# Tuning a minibinder against sulfopyruvate decarboxylase subunit alpha

The target is sulfopyruvate decarboxylase subunit alpha from Actinomycetota.

Target sequence: MAGSNAYTDAAVAGVLDWEPELLVHVPSSHAAPLIRAFEQAGTPSVLANREEEAVGIAGGAALAGRRALIVMQDNGFGNALTALTTFAKAYHVGLPVLANTRGGLGEYNAMIHEFSAAVPALLTAAGIHHTPLGPHVSPEAWRVTTRDLCRTAAMTRRPMVALLDLLHPAIELRPEEAAR

Starting minibinder: MILLKFTDLETGEEKIYSASYVEGGLIRAYKIFDPSLSDEQAEEKFKEKFRKHLEKAKEAGLSPDVDVEVID

Co-folded model of the target and the binder:
């Protein structure tokens, strides 16, 4: 089985350029190849039950001087926004977030479309920096962007989000066992 | 429980907030890096680091209109 593709490999490599000390993730079948790649590279990982808990874990790690990355699904911002605004933004905590997007072309689950489509507007309204990554930019650009997202979030002490279009036909990753 | 007092430095208005949504995660973070800590020890370590973080943010001029204090 082909575990990942050039875009996924580049996103992981970019984060690894920052030398993360902790990966905090919420289960998502579409992000499973990313999670596996970080674990195979030796990044310690922890599963959060909900997105607001992930913000707490990664935020606590950041306040302890550790480099922590959050990986979650974009509709998880429904659970995370209060924590990202009232904790991370309010207290100047640098938190890089990789969020796999749903609701785009190729999305098979009707229930996801409405909220995921609103996520970029919600992040804008919350004053949270976010940038899309899809097939419109090269894998090299994915690497540079994820690296610099992590570095800038830490440097400027704020949450920053990359929105990864992993379901796009040019990028799509096969579902892993986490989909069960 | 982690409680935070916001003071609006222009008006003097005070508001107290609970960090309840993130508190469990914050405690877990410190125990990940030192598994020997009890929940109480992890909470105290977080409060120590957070107070220091808030002092540094204040010294850097971040959020100059608001003072934030961790309440015991």
């Amino acid at each position: 089985m082909a575990g990942s593709n050039a875009y996924t490999d580049a996103a992981v490599a970019g984060v690894l350029d920052w030398e993360p000390e902790l990966l905090v993730h919420v289960p998502s079948s579409h992000a499973a190849p990313l999670i596996r790649a970080f674990e195979q590279a030796g990044t310690p990982s922890v599963l959060a039950n909900r997105e607001e808990e992930a913000v707490g874990i990664a935020g606590g790690a950041a306040l302890a001087g550790r480099r922590a990355l959050i990986v979650m699904q974009d509709n998880g911002f429904g659970n995370a926004l209060t924590a990202l605004t009232t904790f991370a933004k309010a207290y100047h905590v640098g938190l890089p977030v990789l969020a796999n997007t749903r609701g785009g072309l190729g999305e098979y689950n009707a229930m996801i479309h409405e909220f995921s489509a609103a996520v970029p507007a919600l992040l804008t309204a919350a004053g949270i920096h976010h940038t899309p990554l899809g097939p419109h930019v090269s894998p090299e650009a994915w690497r540079v962007t994820t690296r610099d997202l992590c570095r800038t979030a830490a440097m400027t002490r704020r949450p920053m989000v990359a929105l990864l279009d992993l379901l796009h036909p040019a990028i799509e990753l096969r579902p892993e066992e986490a989909a069960r | 429980m982690i409680l935070l007092k916001f003071t609006d430095l222009e008006t003097g208005e005070e508001k107290i907030y609970s960090a309840s949504y993130v508190e469990g995660g914050l405690i877990r973070a410190y125990k990940i890096f030192d598994p020997s800590l009890s929940d109480e020890q992890a909470e105290e370590k977080f409060k120590e680091k957070f107070r220091k973080h808030l002092e540094k943010a204040k010294e850097a001029g971040l959020s100059p209109d608001v003072d934030v204090e961790v309440i015991d």

All structures and binding outcomes here are computational estimates, and none has been measured.

## Helix 1 and the loop before it

Round 1 is I32G. Carrying this mutation, the modelled complex appears less stable than with the parent sequence, which for now is the starting design. I32 sits on the binder's first helix and rests against target L22 and V46. Glycine leaves no side chain to cover that hydrophobic pair and tends to destabilize helices. Either could explain the loss, but the variant cannot be placed reliably enough to tell.

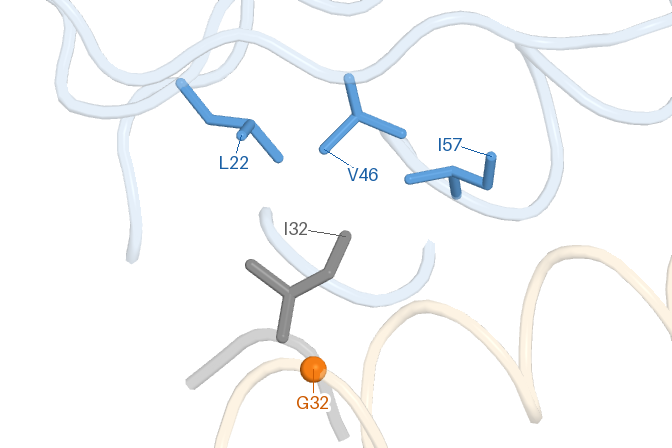
I32G near target L22, V46 and I57, with the old side chain in gray, the new one in orange and target residues in blue. Throughout, dashed lines are the polar contacts of just the one model drawn; the text counts only contacts that most of the models share.

In the Y21T variant of round 2, the predicted interaction is weakened. Binder Y21 lies in the loop leading into helix 1 and only grazes target E52 and T82. Threonine replaces its ring with a short, polar, branched group. There is no trustworthy pose for the variant, and such light original contacts do little to explain the drop.

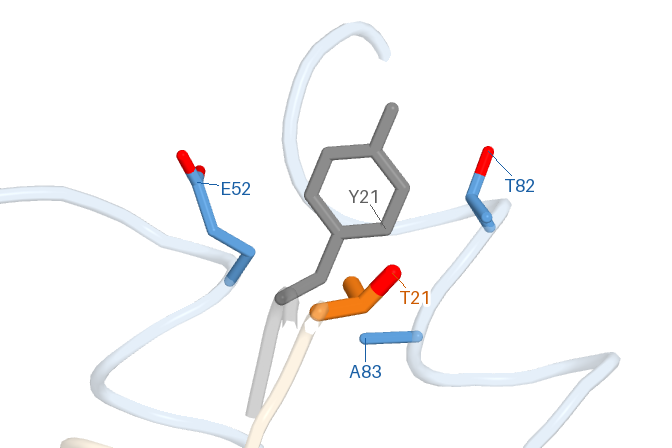
Y21T beside target E52, T82 and A83.

If you make L4K and Y21N together, as in round 3, predicted binding goes down. L4, on the binder's first strand, lies against target Y91, so lysine brings a charge to a hydrophobic contact. Asparagine meanwhile removes the ring near target E52 and T82. The new contacts are uncertain, and neither mutation can be blamed alone.

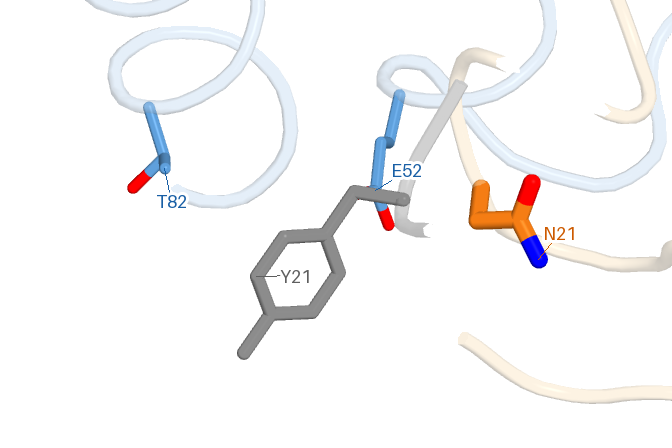
Y21N with target E52 and T82.

## Around target H92 and E53

Round 4 brings H53S, and the binder's predicted hold becomes much looser. Binder H53, on helix 2, leans on target L63 and hydrogen-bonds to the backbone of target Y91 and H92. The variant has no dependable pose. Serine can form hydrogen bonds too, but it is probably too short to reach that backbone while also covering the leucine.

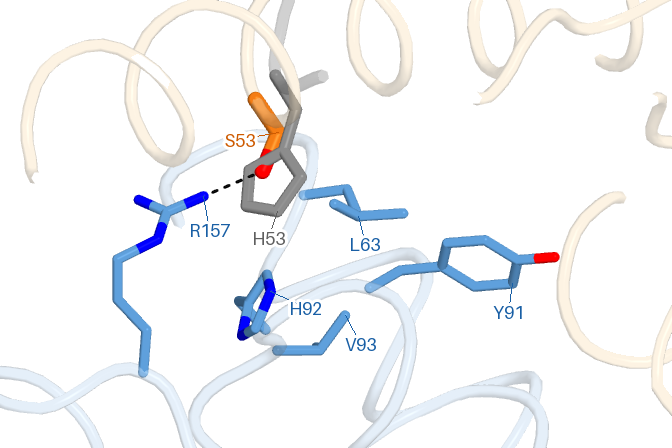
H53S among target L63, Y91, H92, V93 and R157.

With L62V introduced in round 5, the computed affinity falls. L62 reaches from a binder loop to touch target H92. Valine is still hydrophobic, but it is shorter and branches closer to the backbone, so it may fall short of the histidine ring. That remains an inference, since the variant's placement is unresolved.

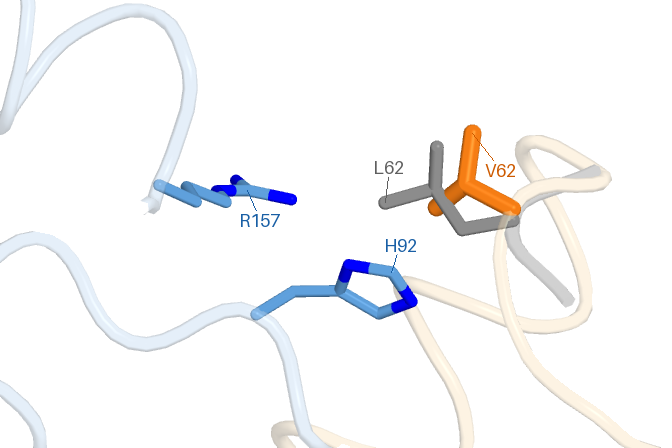
L62V next to target H92 and R157.

Carrying R28D in round 6, the complex is predicted to be less stable than with the parent sequence. R28, on binder helix 1, forms a salt bridge with target E53, hydrogen-bonds to the backbone of target L47 and lies along target I57. No clear binding mode emerges for aspartate, which lacks that reach and would presumably put a negative charge near the glutamate.

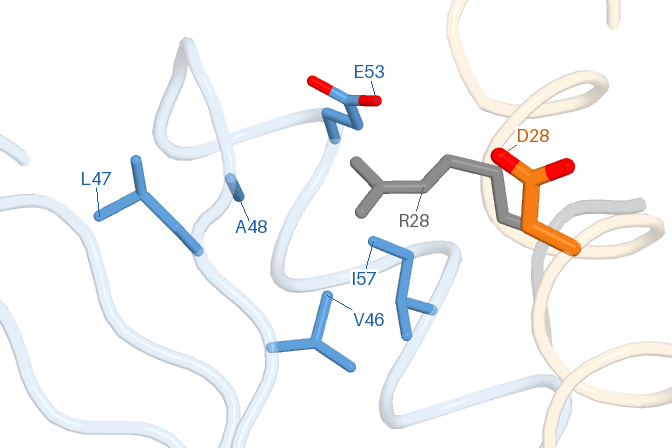
R28D facing target V46, L47, A48, E53 and I57.

## The surroundings of target Y91

In round 7's H53Y variant, the modelled interaction is weakened. Tyrosine keeps a ring where the binder's histidine meets target L63 and the backbone of Y91 and H92, but its polar group lies farther out. The new contacts cannot be assigned with confidence. Taken with serine, the result suggests that this site needs histidine's particular size and hydrogen-bond geometry.

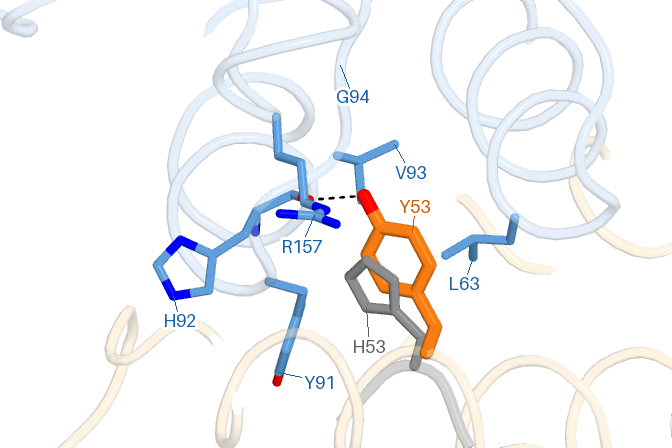
H53Y with target L63, Y91, H92, V93, G94 and R157.

If you make F50W, the mutation in round 8, binding is expected to go down. F50, on binder helix 2, nestles against target L63 and Y91. Tryptophan offers more aromatic surface, but that only helps where there is room for it. Crowding is a plausible cause, though there is no reliable pose to check it against.

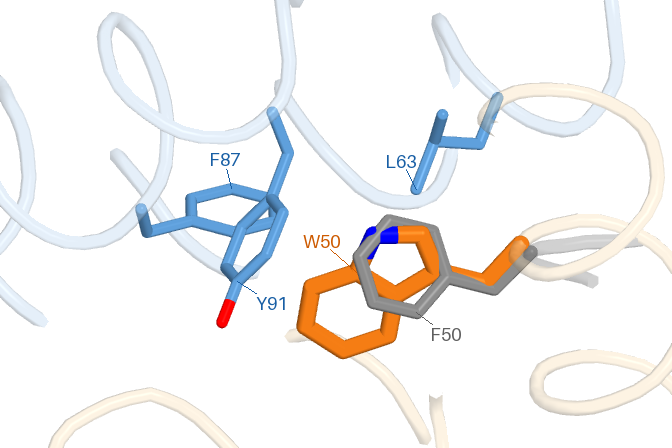
F50W alongside target L63, F87 and Y91.

Round 9 makes F6H, and the predicted hold on the target is much tighter. F6, on binder strand 1, contacts target Y91. Histidine keeps that packing and adds a hydrogen bond to the same residue, which probably suits a tyrosine, with its combination of ring and polar groups.

Elsewhere, binder Y30 gains hydrogen bonds to the backbone of target G60 and A64, while binder I32 loses touch with target L22, so a small reseating may contribute. F6H joins the parent sequence.

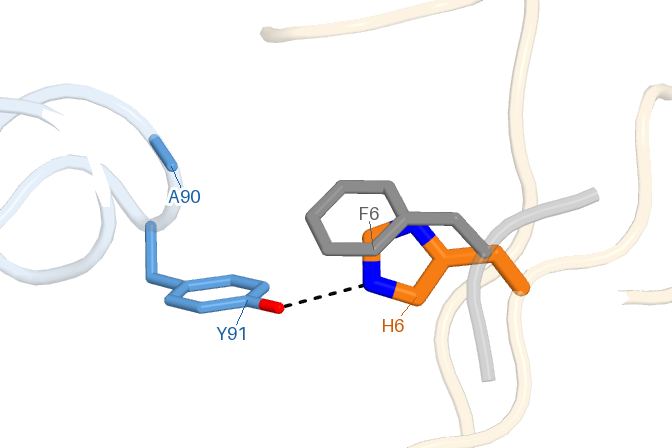
F6H beside target A90 and Y91.

## Along the target helix from E52 to A64

With K49T introduced in round 10, predicted affinity holds steady. K49, on binder helix 2, touches target A64, whereas threonine only brushes target L63. Binder Y30 loses its backbone hydrogen bonds to the target, and binder I32 regains target L22. The lysine contact seems dispensable, but the parent sequence stays as it is.

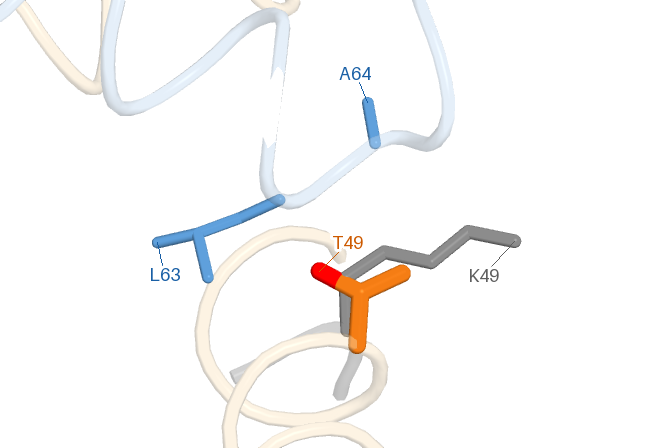
K49T near target L63 and A64.

Carrying R28V in round 11, the computed complex appears less stable than with the parent sequence. Valine still meets target I57 but gives up the salt bridge to target E53 and the hydrogen bond to target L47. Binder A29 picks up target A61, and binder Y30 loses its bond to target G60. Since a neutral replacement suffers as well as an acidic one, arginine's long polar reach probably matters in itself.

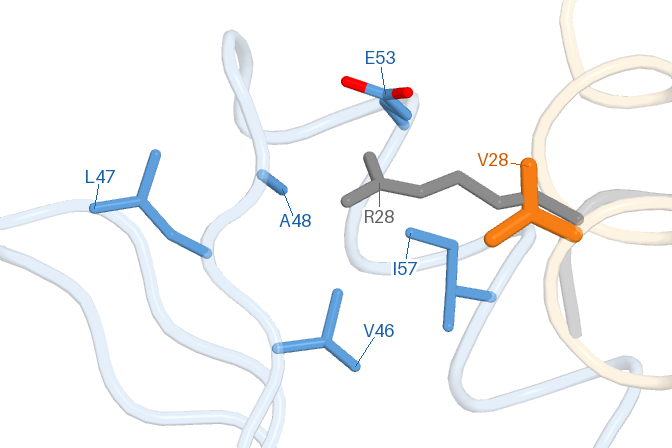
R28V opposite target V46, L47, A48, E53 and I57.

In the F46I variant of round 12, the predicted interaction is strengthened. F46, on binder helix 2, rests on target L63, yet isoleucine makes no lasting target contact in this model. The gains are elsewhere: binder Y21 hydrogen-bonds to the backbone of target F87, binder F50 reaches that same phenylalanine, and binder H53 meets target V93.

In exchange, binder V22 and L26 lose their packing against target A83 and G56 respectively, and binder Y30 loses its bond to target G60. Removing a bulky ring may let the neighbours settle better. F46I is carried forward.

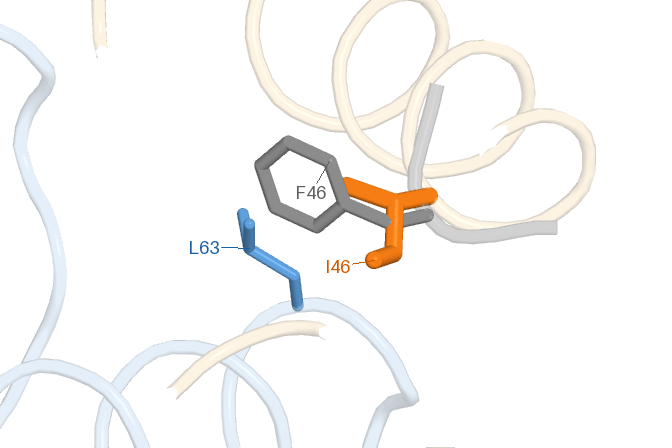
F46I with target L63.

If you make Y21L and Y30M together, as round 13 does, predicted binding goes up. In the parent sequence, Y21 now lies against target A83 and F87 and hydrogen-bonds with target T86 and F87. Leucine trades this for packing against target E52, T82 and A83. On binder helix 1, methionine only skims target G60 and A64, where Y30 has firmer contact and a hydrogen bond to the A64 backbone.

Binder I46 now reaches target G60 and L63, and binder K49 meets target A64, although binder R28 loses some packing against target E53. A closer fit of helix 2 may outweigh the lost hydrogen bonds, but the credit cannot be divided between the mutations. Both enter the parent sequence.

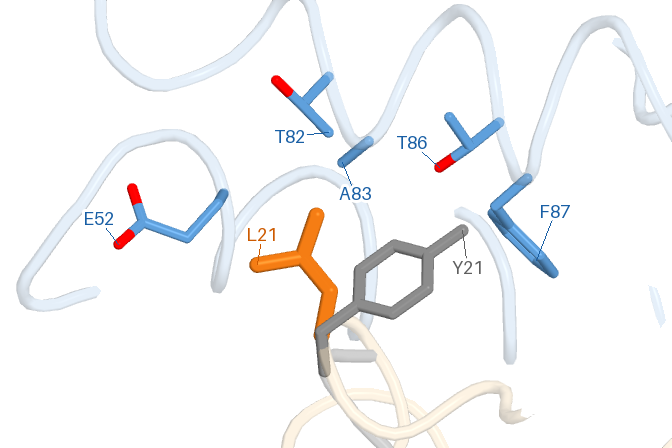
Y21L among target E52, T82, A83, T86 and F87.

## The binder's strands

Round 14 is V68I, which leaves the modelled hold neither tighter nor looser. On binder strand 3, both valine and isoleucine sit against target Y91, and no other contact changes. The extra carbon apparently fits without adding anything useful, so V68 stays.

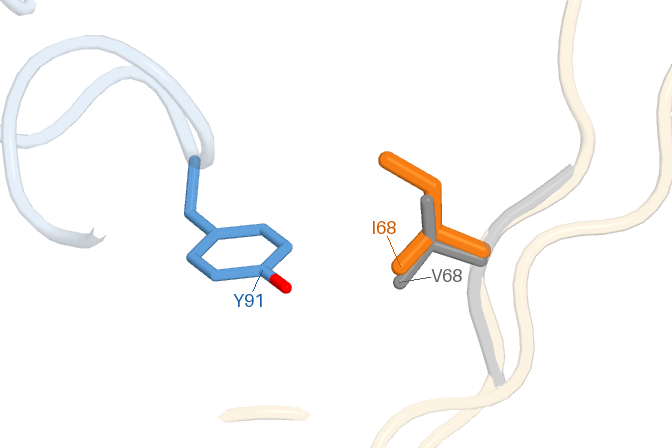
V68I against target Y91.

With L4Q introduced in round 15, predicted affinity falls sharply. Leucine on binder strand 1 presses against target Y91, while glutamine finds no stable partner on the target. Nearby, binder H6 loses both its packing and its hydrogen bond with Y91. The backbone bond between binder L26 and target G56 also goes, and a new backbone hydrogen bond between binder S63 and target H92 does not compensate.

A hydrophobic residue at position 4 probably helps seat the strand so that H6 can engage. That would also fit the loss in the variant containing L4K.

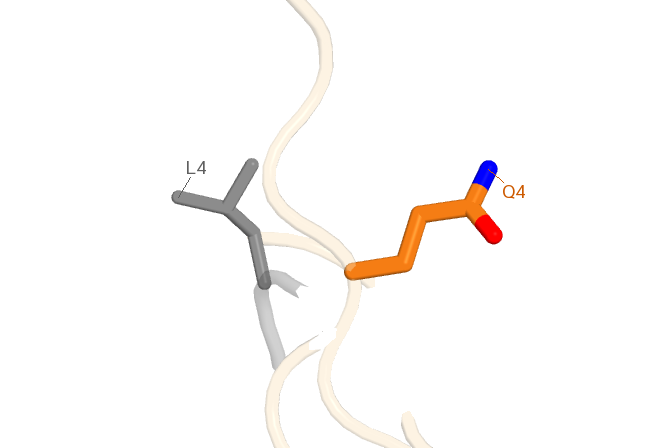
L4Q, with the old binder laid onto the new pose and no target residue close enough to draw.

## The two ends of helix 1

Carrying F33M in round 16, the modelled complex appears as stable as with the parent sequence. Binder F33 contacts target L22, A61 and R66. Methionine keeps the latter two and swaps L22 for A64, while binder K49 gains target L63. A flexible hydrophobic chain seems able to stand in for the ring, but without a gain, F33 is retained.

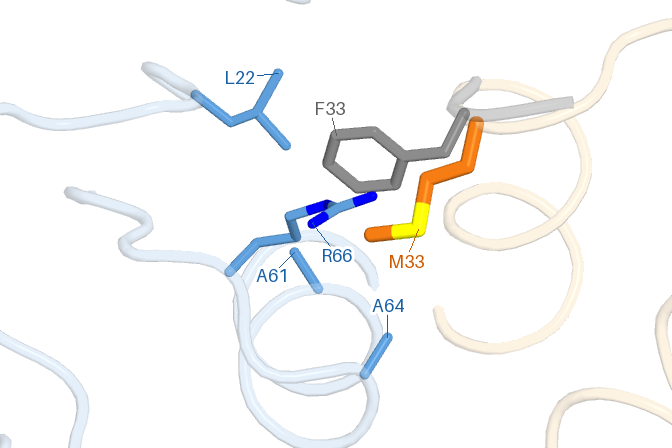
F33M surrounded by target L22, A61, A64 and R66.

In round 17's L21I variant, the predicted interaction is preserved. Isoleucine in the binder loop touches target E52, T82 and A83 just as leucine does, which suggests that the position of the branch matters little. The parent sequence keeps L21.

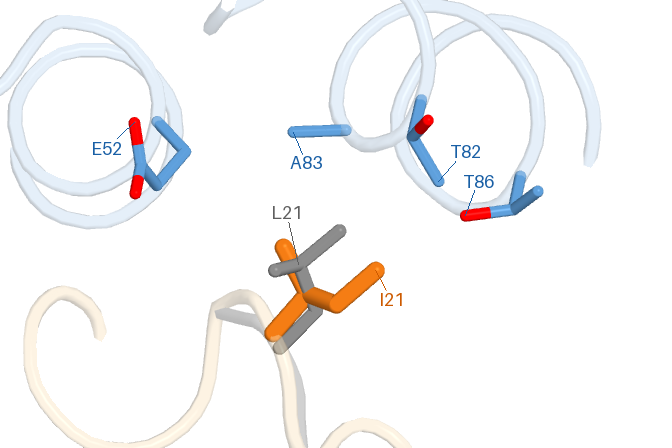
L21I near target E52, T82, A83 and T86.

If you make L21A, as in round 18, predicted binding stays put, and the parent sequence is unchanged. Alanine loses leucine's packing against target E52, T82 and A83, keeping only a faint touch on E52. That packing therefore seems to contribute little. Small size alone is also an unlikely explanation for the Y21T result. Polarity may be involved, although threonine was tested in a different background.

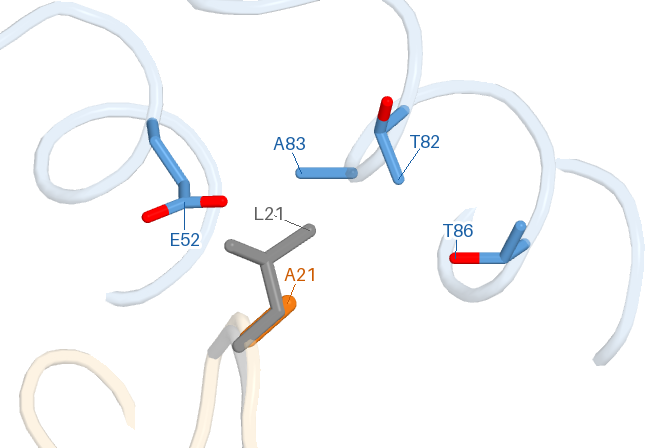
L21A with target E52, T82, A83 and T86.

## The interface as a whole

The best design overall carries F6H, Y21L, Y30M and F46I. It is predicted to bind far better than the starting design, and its interface is modelled with confidence.

Final sequence: MILLKHTDLETGEEKIYSASLVEGGLIRAMKIFDPSLSDEQAEEKIKEKFRKHLEKAKEAGLSPDVDVEVID

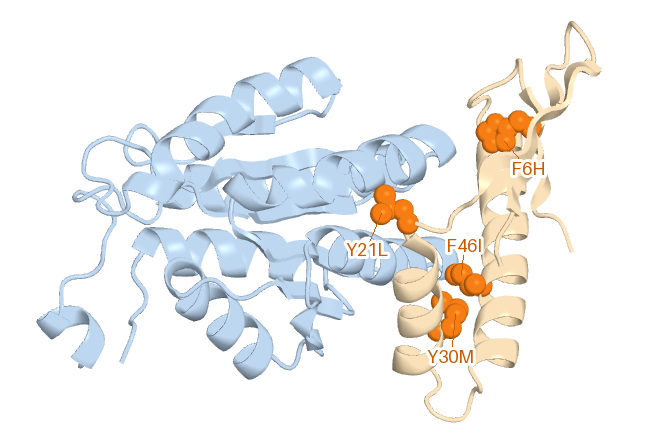
The whole final complex, with the target in pale blue, the binder in pale orange and side chains that differ from the start as orange spheres.

The predictions favor a binder that surrounds target Y91 with hydrophobic side chains, here L4, F50, L54 and V68, and adds well-placed histidines. Binder H6 both touches and hydrogen-bonds to that tyrosine, while binder H53 bonds to the backbone of target Y91 and H92. Beside them, leucine is preferred to valine at binder position 62. On helix 1, the models favor arginine at 28 to reach target E53 and the L47 backbone, isoleucine over glycine at 32, and either phenylalanine or methionine at 33.

Extra bulk is not rewarded in the predictions: isoleucine does better than phenylalanine at binder position 46, and phenylalanine better than tryptophan at 50. Positions 49 and 68 tolerate the substitutions tried, and with M30 present, leucine, isoleucine and alanine serve about equally at 21. The changes to avoid, on these predictions, are a polar residue at 4, serine or tyrosine at 53, and the loss of arginine at 28.